# Reshaping an antibody against a VOC domain-containing protein

The target is a VOC domain-containing protein from Sphingomonadales: MQVKGISWVGVGTDAFQPTLDFFTTVLGLETKIVDPRGVAMLTVGDGQILELFGPGTGGRALTSPPVIAFEVDDVCAAHAELIAKGVEVIGDIGTWNGFEWLYFRGPDDHIYAVKKTPPPGWEETA

The starting antibody Fv, with heavy (HC) and light (LC) chains each numbered sequentially: VH: QVQLKQSGPGLVQPSQSLSITCTVSGFTSFKYQVHWVRQSPGKGLEWLGLIESGGKTRYSPAFISRLSISEDNSKSQVFFKMNSLQADDTAIYFCARKEPDPPLPNSDYWGQGTSVTVSS VL: DIVMTQSQKFMSTTVGDRVSITCKASQNVYLYLAWYQQKPGQSPKLLIYSALFRQTGVPDRFTGSGSGTDFTLTISNMQSEDLADYFCQQYNHYSPRTFGGGTKLEIK

The predicted pose of the binder on its target:
């Protein structure tokens, strides 16, 4: 696989609304999706995504500590390569709204991901 | 714990429509897919299509002309409708929910099935 | 469509034996292959995902192997509760999902 950069960070918190308010009002980040069940997707920089996970969401425990996703062109190929190299993958390839991702465990016992981001405009079909 | 419950008719006349409602409870992710699969003695298991959270659908090419999948998020319901049923559409119809994010790797939640007979 | 072929429709075995069920795809599906168990009157139950990995709660005696076009589900130390139909399913991201015809496991 060829890593093209860091495209996504997942952050779990028990203080969902105060943290979301901090990101938007203090850091000036733009929200793209806010789910009332306690998940938000914010854009950072040149279209990188910060995703915030509150209590009771599937991502809350996964992203404590925060999870960094590395952008790749082919998540399927990255999946096979990680397995061949003996890396512990976590779950299966996830897909949603043109996104593809795979979580894996590093040698430090932390969780990381590889991800493919769809072309700009993905939020209009969400 | 995620649970799927199906409702709908068991007997359908030829050329009529089949409608099944799949009600979902206990879910933990806003990112999901609900798949529809049928099972018949002659054709085995067949994937019919899916709806992704947000309303985006994909249909098997064999069924795309007569299949419609929709959702009502306020009621946690997914609706399956297939038109122009014929005798070879007699099968057990299943809904299945996939949640792509951990902590449940490759989640696998199935409804109980809806047995549908198309009388000749 | 990607055709999934399970060449053995029926397999007879005894408790304690090692059983291997094969599945062949008509084109490369990489690791996107699942194995399902189904008992009479029940919904399918996922055993193996991504060709290689056991779903939560599946006993260690079930193992998946293979990639690309040739896949195997192996049951070591066969138990009486393993009497069921077994289906492979490919879920390649860019293709309609398709199932194999199934293999019925019988204990004698």
């Amino acid at each position: 696989m060829q890593v093209k950069g860091i495209s996504w960070v997942g952050v779990g918190t028990d203080a969902f609304q105060p943290t979301l308010d901090f990101f938007t009002t203090v850091l000036g980040l733009e929200t793209k999706i806010v789910d009332p069940r306690g998940v938000a997707m914010l854009t950072v920089g040149d279209g990188q995504i910060l995703e915030l996970f509150g209590p009771g969401t599937g991502g809350r425990a996964l992203t404590s500590p925060p999870v960094i996703a590395f952008e790749v062109d082919d998540v399927c190929a990255a999946h096979a390569e990680l397995i061949a190299k003996g890396v512990e993958v976590i779950g299966d390839i996830g897909t949603w709204n043109g996104f593809e991702w795979l979580y894996f465990r590093g040698p430090d016992d932390h969780i990381y991901a590889v991800k493919k981001t769809p072309p700009p405009g993905w939020e209009e079909t969400a | 714990q995620v649970q799927l419950k199906q409702s709908g008719p068991g007997l359908v006349q030829p050329s009529q429509s089949l409608s099944i409602t799949c009600t979902v409870s206990g879910f933990t992710s806003f990112k999901y897919q609900v798949h529809w699969v049928r099972q018949s003695p002659g054709k085995g298991l067949e994937w019919l299509g899916l709806i992704e959270s947000g309303g985006k659908t994909r249909y098997s090419p064999a069924f795309i002309s007569r299949l419609s999948i929709s959702e009502d998020n306020s009621k946690s319901q997914v609706f399956f409708k297939m038109n122009s049923l014929q005798a070879d559409d007699t099968a057990i119809y299943f809904c299945a929910r996939k949640e792509p994010d951990p902590p449940l790797p490759n989640s696998d939640y199935w409804g109980q099935g809806t047995s549908v007979t198309v009388s000749s | 469509d990607i055709v999934m072929t399970q060449s053995q429709k029926f397999m007879s075995t005894t408790v304690g034996d090692r059983v291997s069920i094969t599945c062949k795809a008509s084109q490369n599906v990489y690791l996107y292959l699942a194995w399902y168990q189904q008992k009479p009157g029940q919904s399918p139950k996922l055993l193996i995902y991504s060709a290689l990995f056991r779903q939560t709660g599946v006993p260690d005696r079930f193992t998946g192997s293979g990639s690309g076009t040739d896949f195997t589900l192996t049951i070591s130390n066969m138990q009486s509760e393993d009497l069921a139909d077994y289906f492979c399913q490919q879920y390649n991201h860019y293709s309609p999902r398709t199932f194999g015809g199934g293999t019925k496991l019988e204990i004698k």

All structures and rankings here are computed predictions, not measurements.

## Step 1: HC P100F

HC P100, in CDR-H3, rests against target G94 and W101. With phenylalanine there, the design ranks better and becomes the incumbent.

The new ring keeps both partners, and probably covers the tryptophan and exposed glycine more fully. The gain comes despite HC D101 losing its hydrogen bond to target W101.

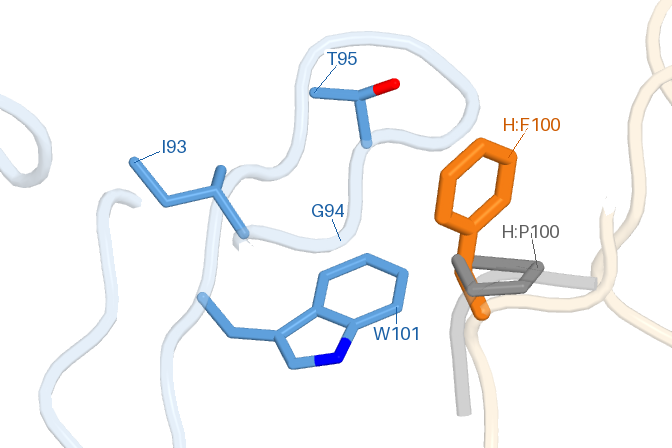
HC P100F beside target G94 and W101, with the old side chain gray, the new one orange and target residues blue. Here and below, any dashes link polar atoms that lie close in one sampled model; some don't hold up in repeat predictions, and the text doesn't count them.

## Step 2: HC K31P + HC L104Y

HC K31 forms a salt bridge with target E51 and lies against M41 and W96, while HC L104 contacts target L62. The pair ranks worse and is dropped.

Proline reaches target W96 and W101 but offers E51 nothing, and the tyrosine finds no lasting partner. Nearby, HC T28 loses its backbone bond to target G58. Any of these losses could matter.

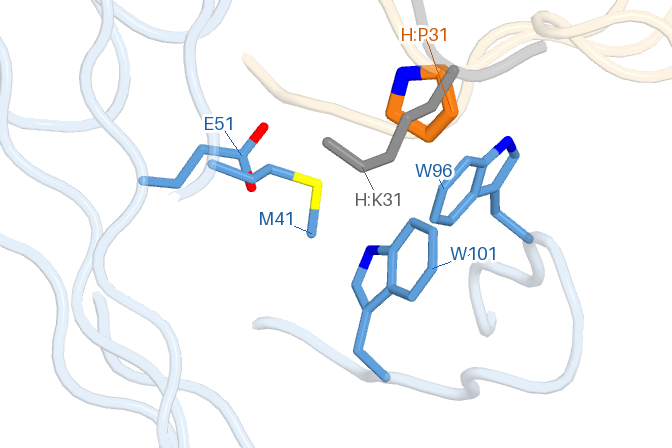
HC K31P with target M41, E51, W96 and W101.

## Step 3: HC Q33H + LC Y30R + LC R97Y

HC Q33 hydrogen-bonds to target T95; neither LC residue has a stable contact. The ranking improves, so all three replacements carry forward.

Histidine packs against target T95 and bonds to both its side chain and backbone. LC R30 reaches target C76, while LC Y97 stays out of contact. HC K98 also gains a salt bridge with target D92. The closer fit around T95 plausibly helps, but the credit cannot be divided.

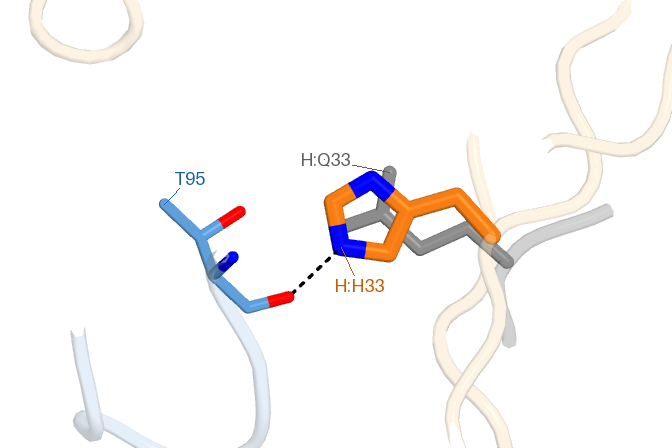
HC Q33H next to target T95.

## Step 4: HC T28S + LC L31I

HC T28 makes a backbone hydrogen bond with target G58, and LC L31 grazes target A80 and I83. The result ranks about level, and the incumbent stays.

Serine preserves the bond, which needs no particular side chain, and isoleucine settles against target H79. Both conservative replacements appear tolerated.

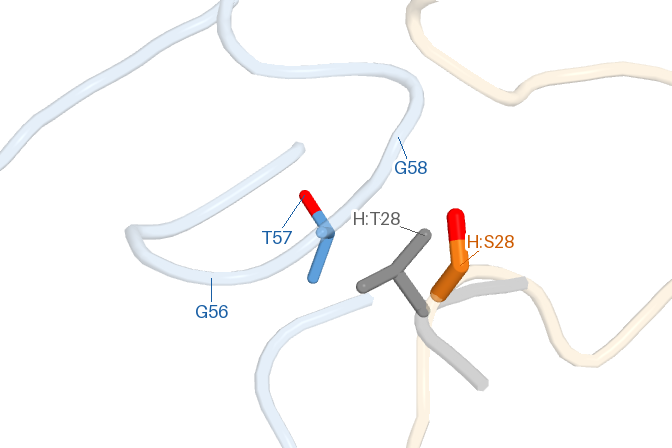
HC T28S near target G56, T57 and G58.

## Step 5: HC Y32V + LC Y94R

HC Y32 only brushes target W96, while LC Y94 hydrogen-bonds to target E100. This variant ranks far worse and is discarded.

The prediction cannot place the antibody reliably, so there are no new contacts to interpret. Arginine might seem a natural partner for glutamate, but either tyrosine could be supplying shape that its replacement lacks.

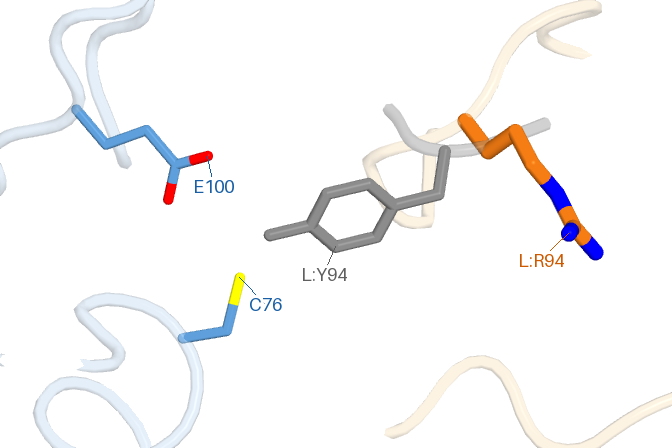
LC Y94R, laid onto the earlier pose, with target C76 and E100.

## Step 6: HC Y32N + HC S53Q + HC F100Y

HC Y32 skims target W96, HC S53 bonds to it through backbone and side chain, and HC F100 covers target G94 and W101. The ranking falls sharply, leaving the incumbent in place.

Asparagine makes no lasting contact, glutamine keeps only the backbone bond, and tyrosine retains W101 but loses G94. The salt bridge to target D92 also disappears. Both variants lacking HC Y32 fare badly, hinting that it supports the loops, though neither isolates it.

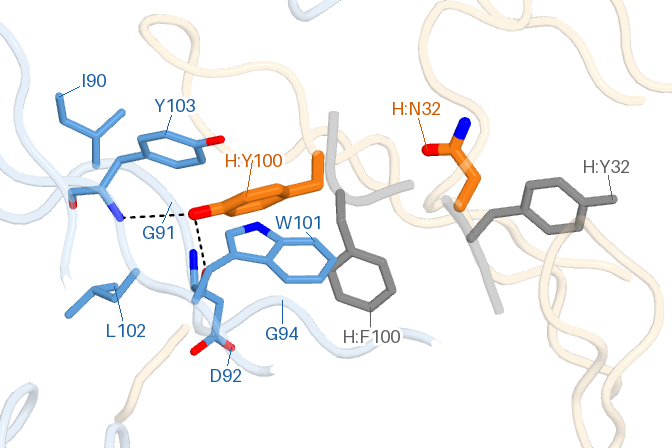
HC F100Y and HC Y32N, with target residues including D92, G94 and W101.

## Step 7: HC N106D + LC L31I + LC Y91R

HC N106 lightly contacts target G91 and D92, and LC L31 grazes target A80 and I83. LC Y91 packs on D92 and hydrogen-bonds to it. Together the replacements rank far worse and are rejected.

LC R91 hardly reaches target D92 despite its opposite charge, and HC D106 loses contact, perhaps repelled. Isoleucine meets target H79 as in step 4, where it was tolerated, so suspicion falls on the other two.

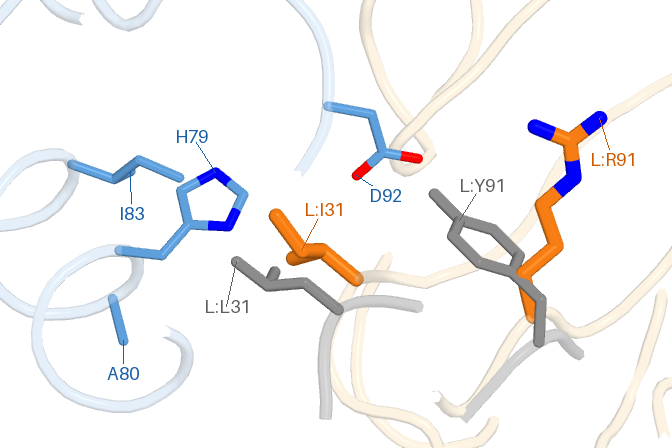
LC L31I and LC Y91R with target H79, A80, I83 and D92.

## Step 8: HC K56R + LC Y49N + LC Y94L

HC K56 sits at the edge of target G98. Framework residue LC Y49 lies over target G91 and D92, and LC Y94 bonds to target E100. The incumbent holds, as this combination ranks far worse.

Arginine gains hydrogen bonds to target N97 and T125, and asparagine bonds to D92. But leucine cannot bond to E100, the packing on G91 goes, and LC Y32 releases target H79. The new bonds apparently do not make up for the lost aromatic contacts.

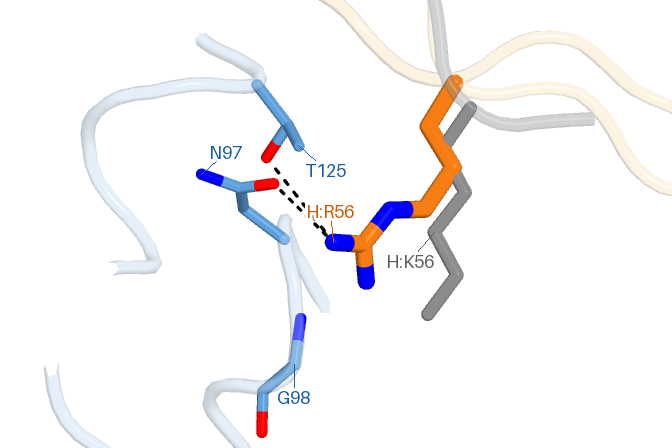
HC K56R with target N97, G98 and T125.

## Step 9: HC D101N + HC N106D

HC D101 sits near the like-charged target E51, and HC N106 skirts target G91 and D92. The design ranks worse and is set aside.

HC N101 just grazes target G58, and HC D106 grazes D92. One acidic pairing is removed and another created, which may cancel any relief, but these faint contacts do not fully explain the decline.

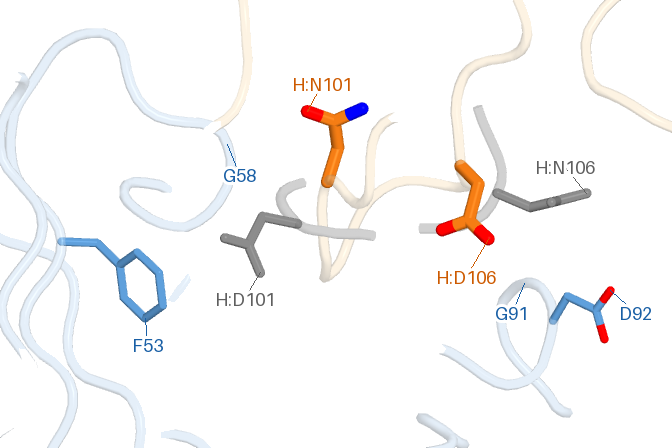
HC D101N and HC N106D with target F53, G58, G91 and D92.

## Step 10: HC E52F + LC S50A

HC E52 packs on target W96 and bonds to the backbone of N97; LC S50 hydrogen-bonds to target D92. A steep drop in rank rules this pair out.

The antibody shifts position. Phenylalanine only brushes target N97 and T125, alanine loses contact, and the LC bond from H93 to target E100 breaks. Neither new side chain can hydrogen-bond, which likely removes anchors from both chains.

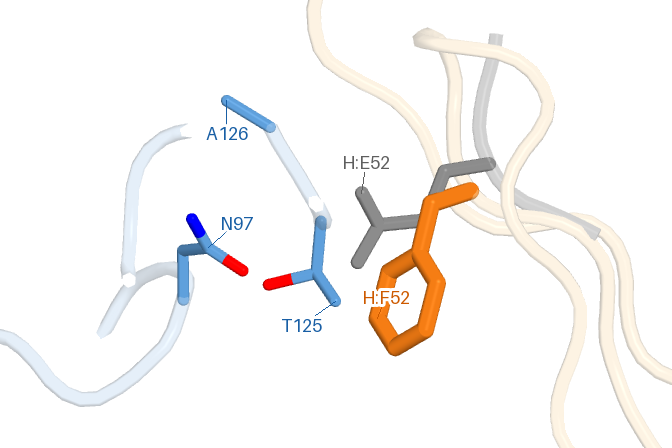
HC E52F near target N97, T125 and A126, with the old binder laid onto the new pose.

## Step 11: HC K31Y + LC Q55A

HC K31 pairs with target E51 and packs against M41, W96 and W101. LC Q55 has no stable partner. The ranking is essentially unchanged, and neither replacement is kept.

Tyrosine hydrogen-bonds to E51 while covering M41 and W96, and alanine remains out of contact. Read alongside step 2, this suggests that target E51 needs a hydrogen-bond donor, not necessarily a positive charge.

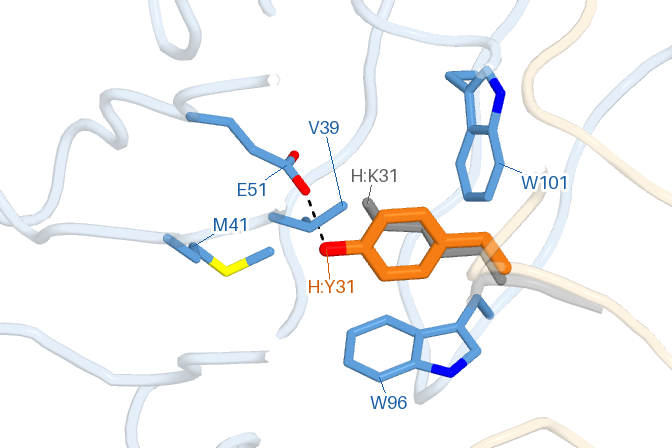
HC K31Y among target V39, M41, E51, W96 and W101.

## Step 12: HC N106Y + LC Y32S

HC N106 makes glancing contact with target G91 and D92. LC Y32 packs against target C76, H79 and I93, and bonds to H79. This variant ranks worse, so the incumbent remains.

HC Y106 now rests on target D92, but HC K98 loses its salt bridge there. Serine seems too short to reach any of the old tyrosine's partners, a likely cost.

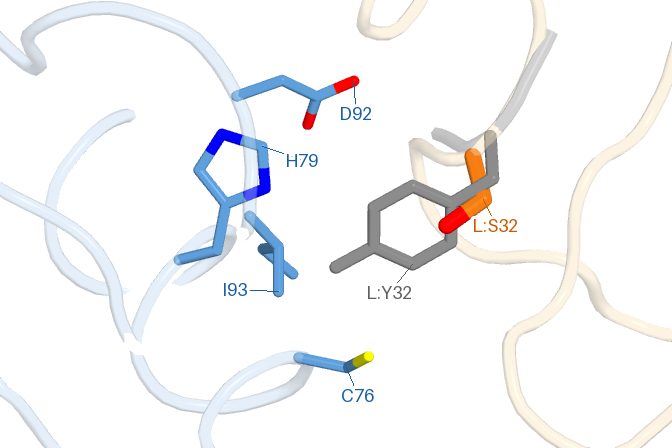
LC Y32S with target C76, H79, D92 and I93.

## Step 13: HC K56N + HC P102T

HC K56 grazes target G98, while HC P102 packs against target G58, G59 and L62. The pair ranks better and takes over as the incumbent.

Asparagine bonds to target N97 and the backbone of A126. Threonine makes less contact than proline did, but neighboring HC D101 gains hydrogen bonds to the target's G59 backbone and W101. Removing proline may let the loop settle, although the two replacements' effects cannot be separated.

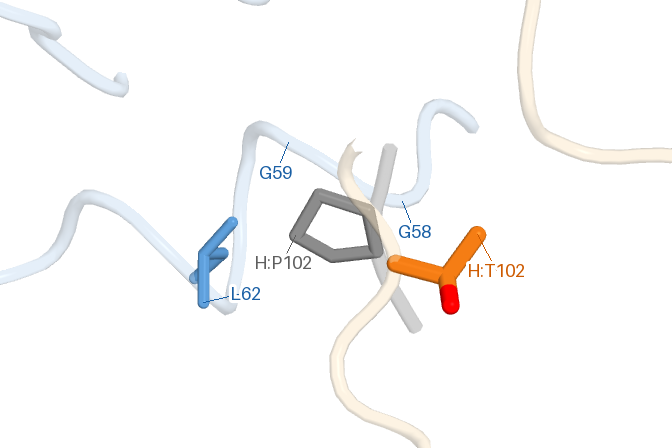
HC P102T beside target G58, G59 and L62.

## Step 14: HC T28L + HC N106Q + LC L52K

HC T28 packs on target T57 and shares a backbone bond with G58. HC N106 skims target G91 and D92, and LC L52 skims target I83. The rank barely moves, and the incumbent is retained.

Leucine keeps the backbone bond but loses T57. Glutamine and lysine remain peripheral, which probably explains why so little changes.

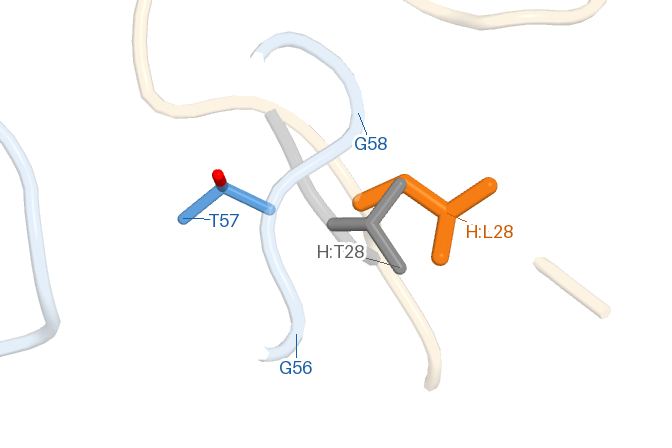
HC T28L near target G56, T57 and G58.

## What the predictions favor

The best design comes from step 13 and ranks far better than the start, with a confidently predicted interface. It carries HC Q33H + K56N + P100F + P102T and LC Y30R + R97Y.

Its sequence: VH: QVQLKQSGPGLVQPSQSLSITCTVSGFTSFKYHVHWVRQSPGKGLEWLGLIESGGNTRYSPAFISRLSISEDNSKSQVFFKMNSLQADDTAIYFCARKEFDTPLPNSDYWGQGTSVTVSS VL: DIVMTQSQKFMSTTVGDRVSITCKASQNVRLYLAWYQQKPGQSPKLLIYSALFRQTGVPDRFTGSGSGTDFTLTISNMQSEDLADYFCQQYNHYSPYTFGGGTKLEIK

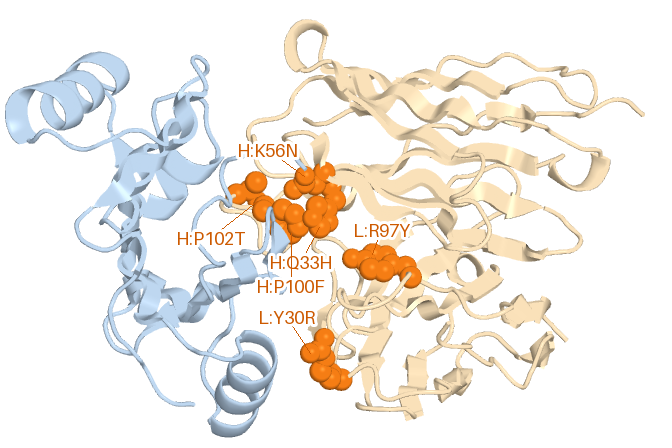
The final complex, with the target pale blue, the binder pale orange and side chains that differ from the start as orange spheres.

The predictions favor aromatic cover on the target's exposed surfaces. Phenylalanine at HC 100, over target G94 and W101, is the only replacement shown to help alone. Tyrosine at LC 32 suits target C76, H79 and I93.

Around these, the favored designs place polar groups precisely. HC H33, E52, S53 and N56 bond along target T95 to N97, and lysine or tyrosine at HC 31 serves target E51. Target D92 is held by HC K98, LC S50 and LC Y91, with LC Y49 packed alongside. Target E100 takes hydrogen bonds from LC H93 and Y94.

HC 28 and LC 31 appear to allow some variation. The predictions discourage removing tyrosine at HC 32 or LC 32, 49, 91 and 94, trading polar anchors for nonpolar side chains, and putting aspartate at HC 106 beside target D92. Each of these warnings rests on combined replacements, so the individual costs remain uncertain.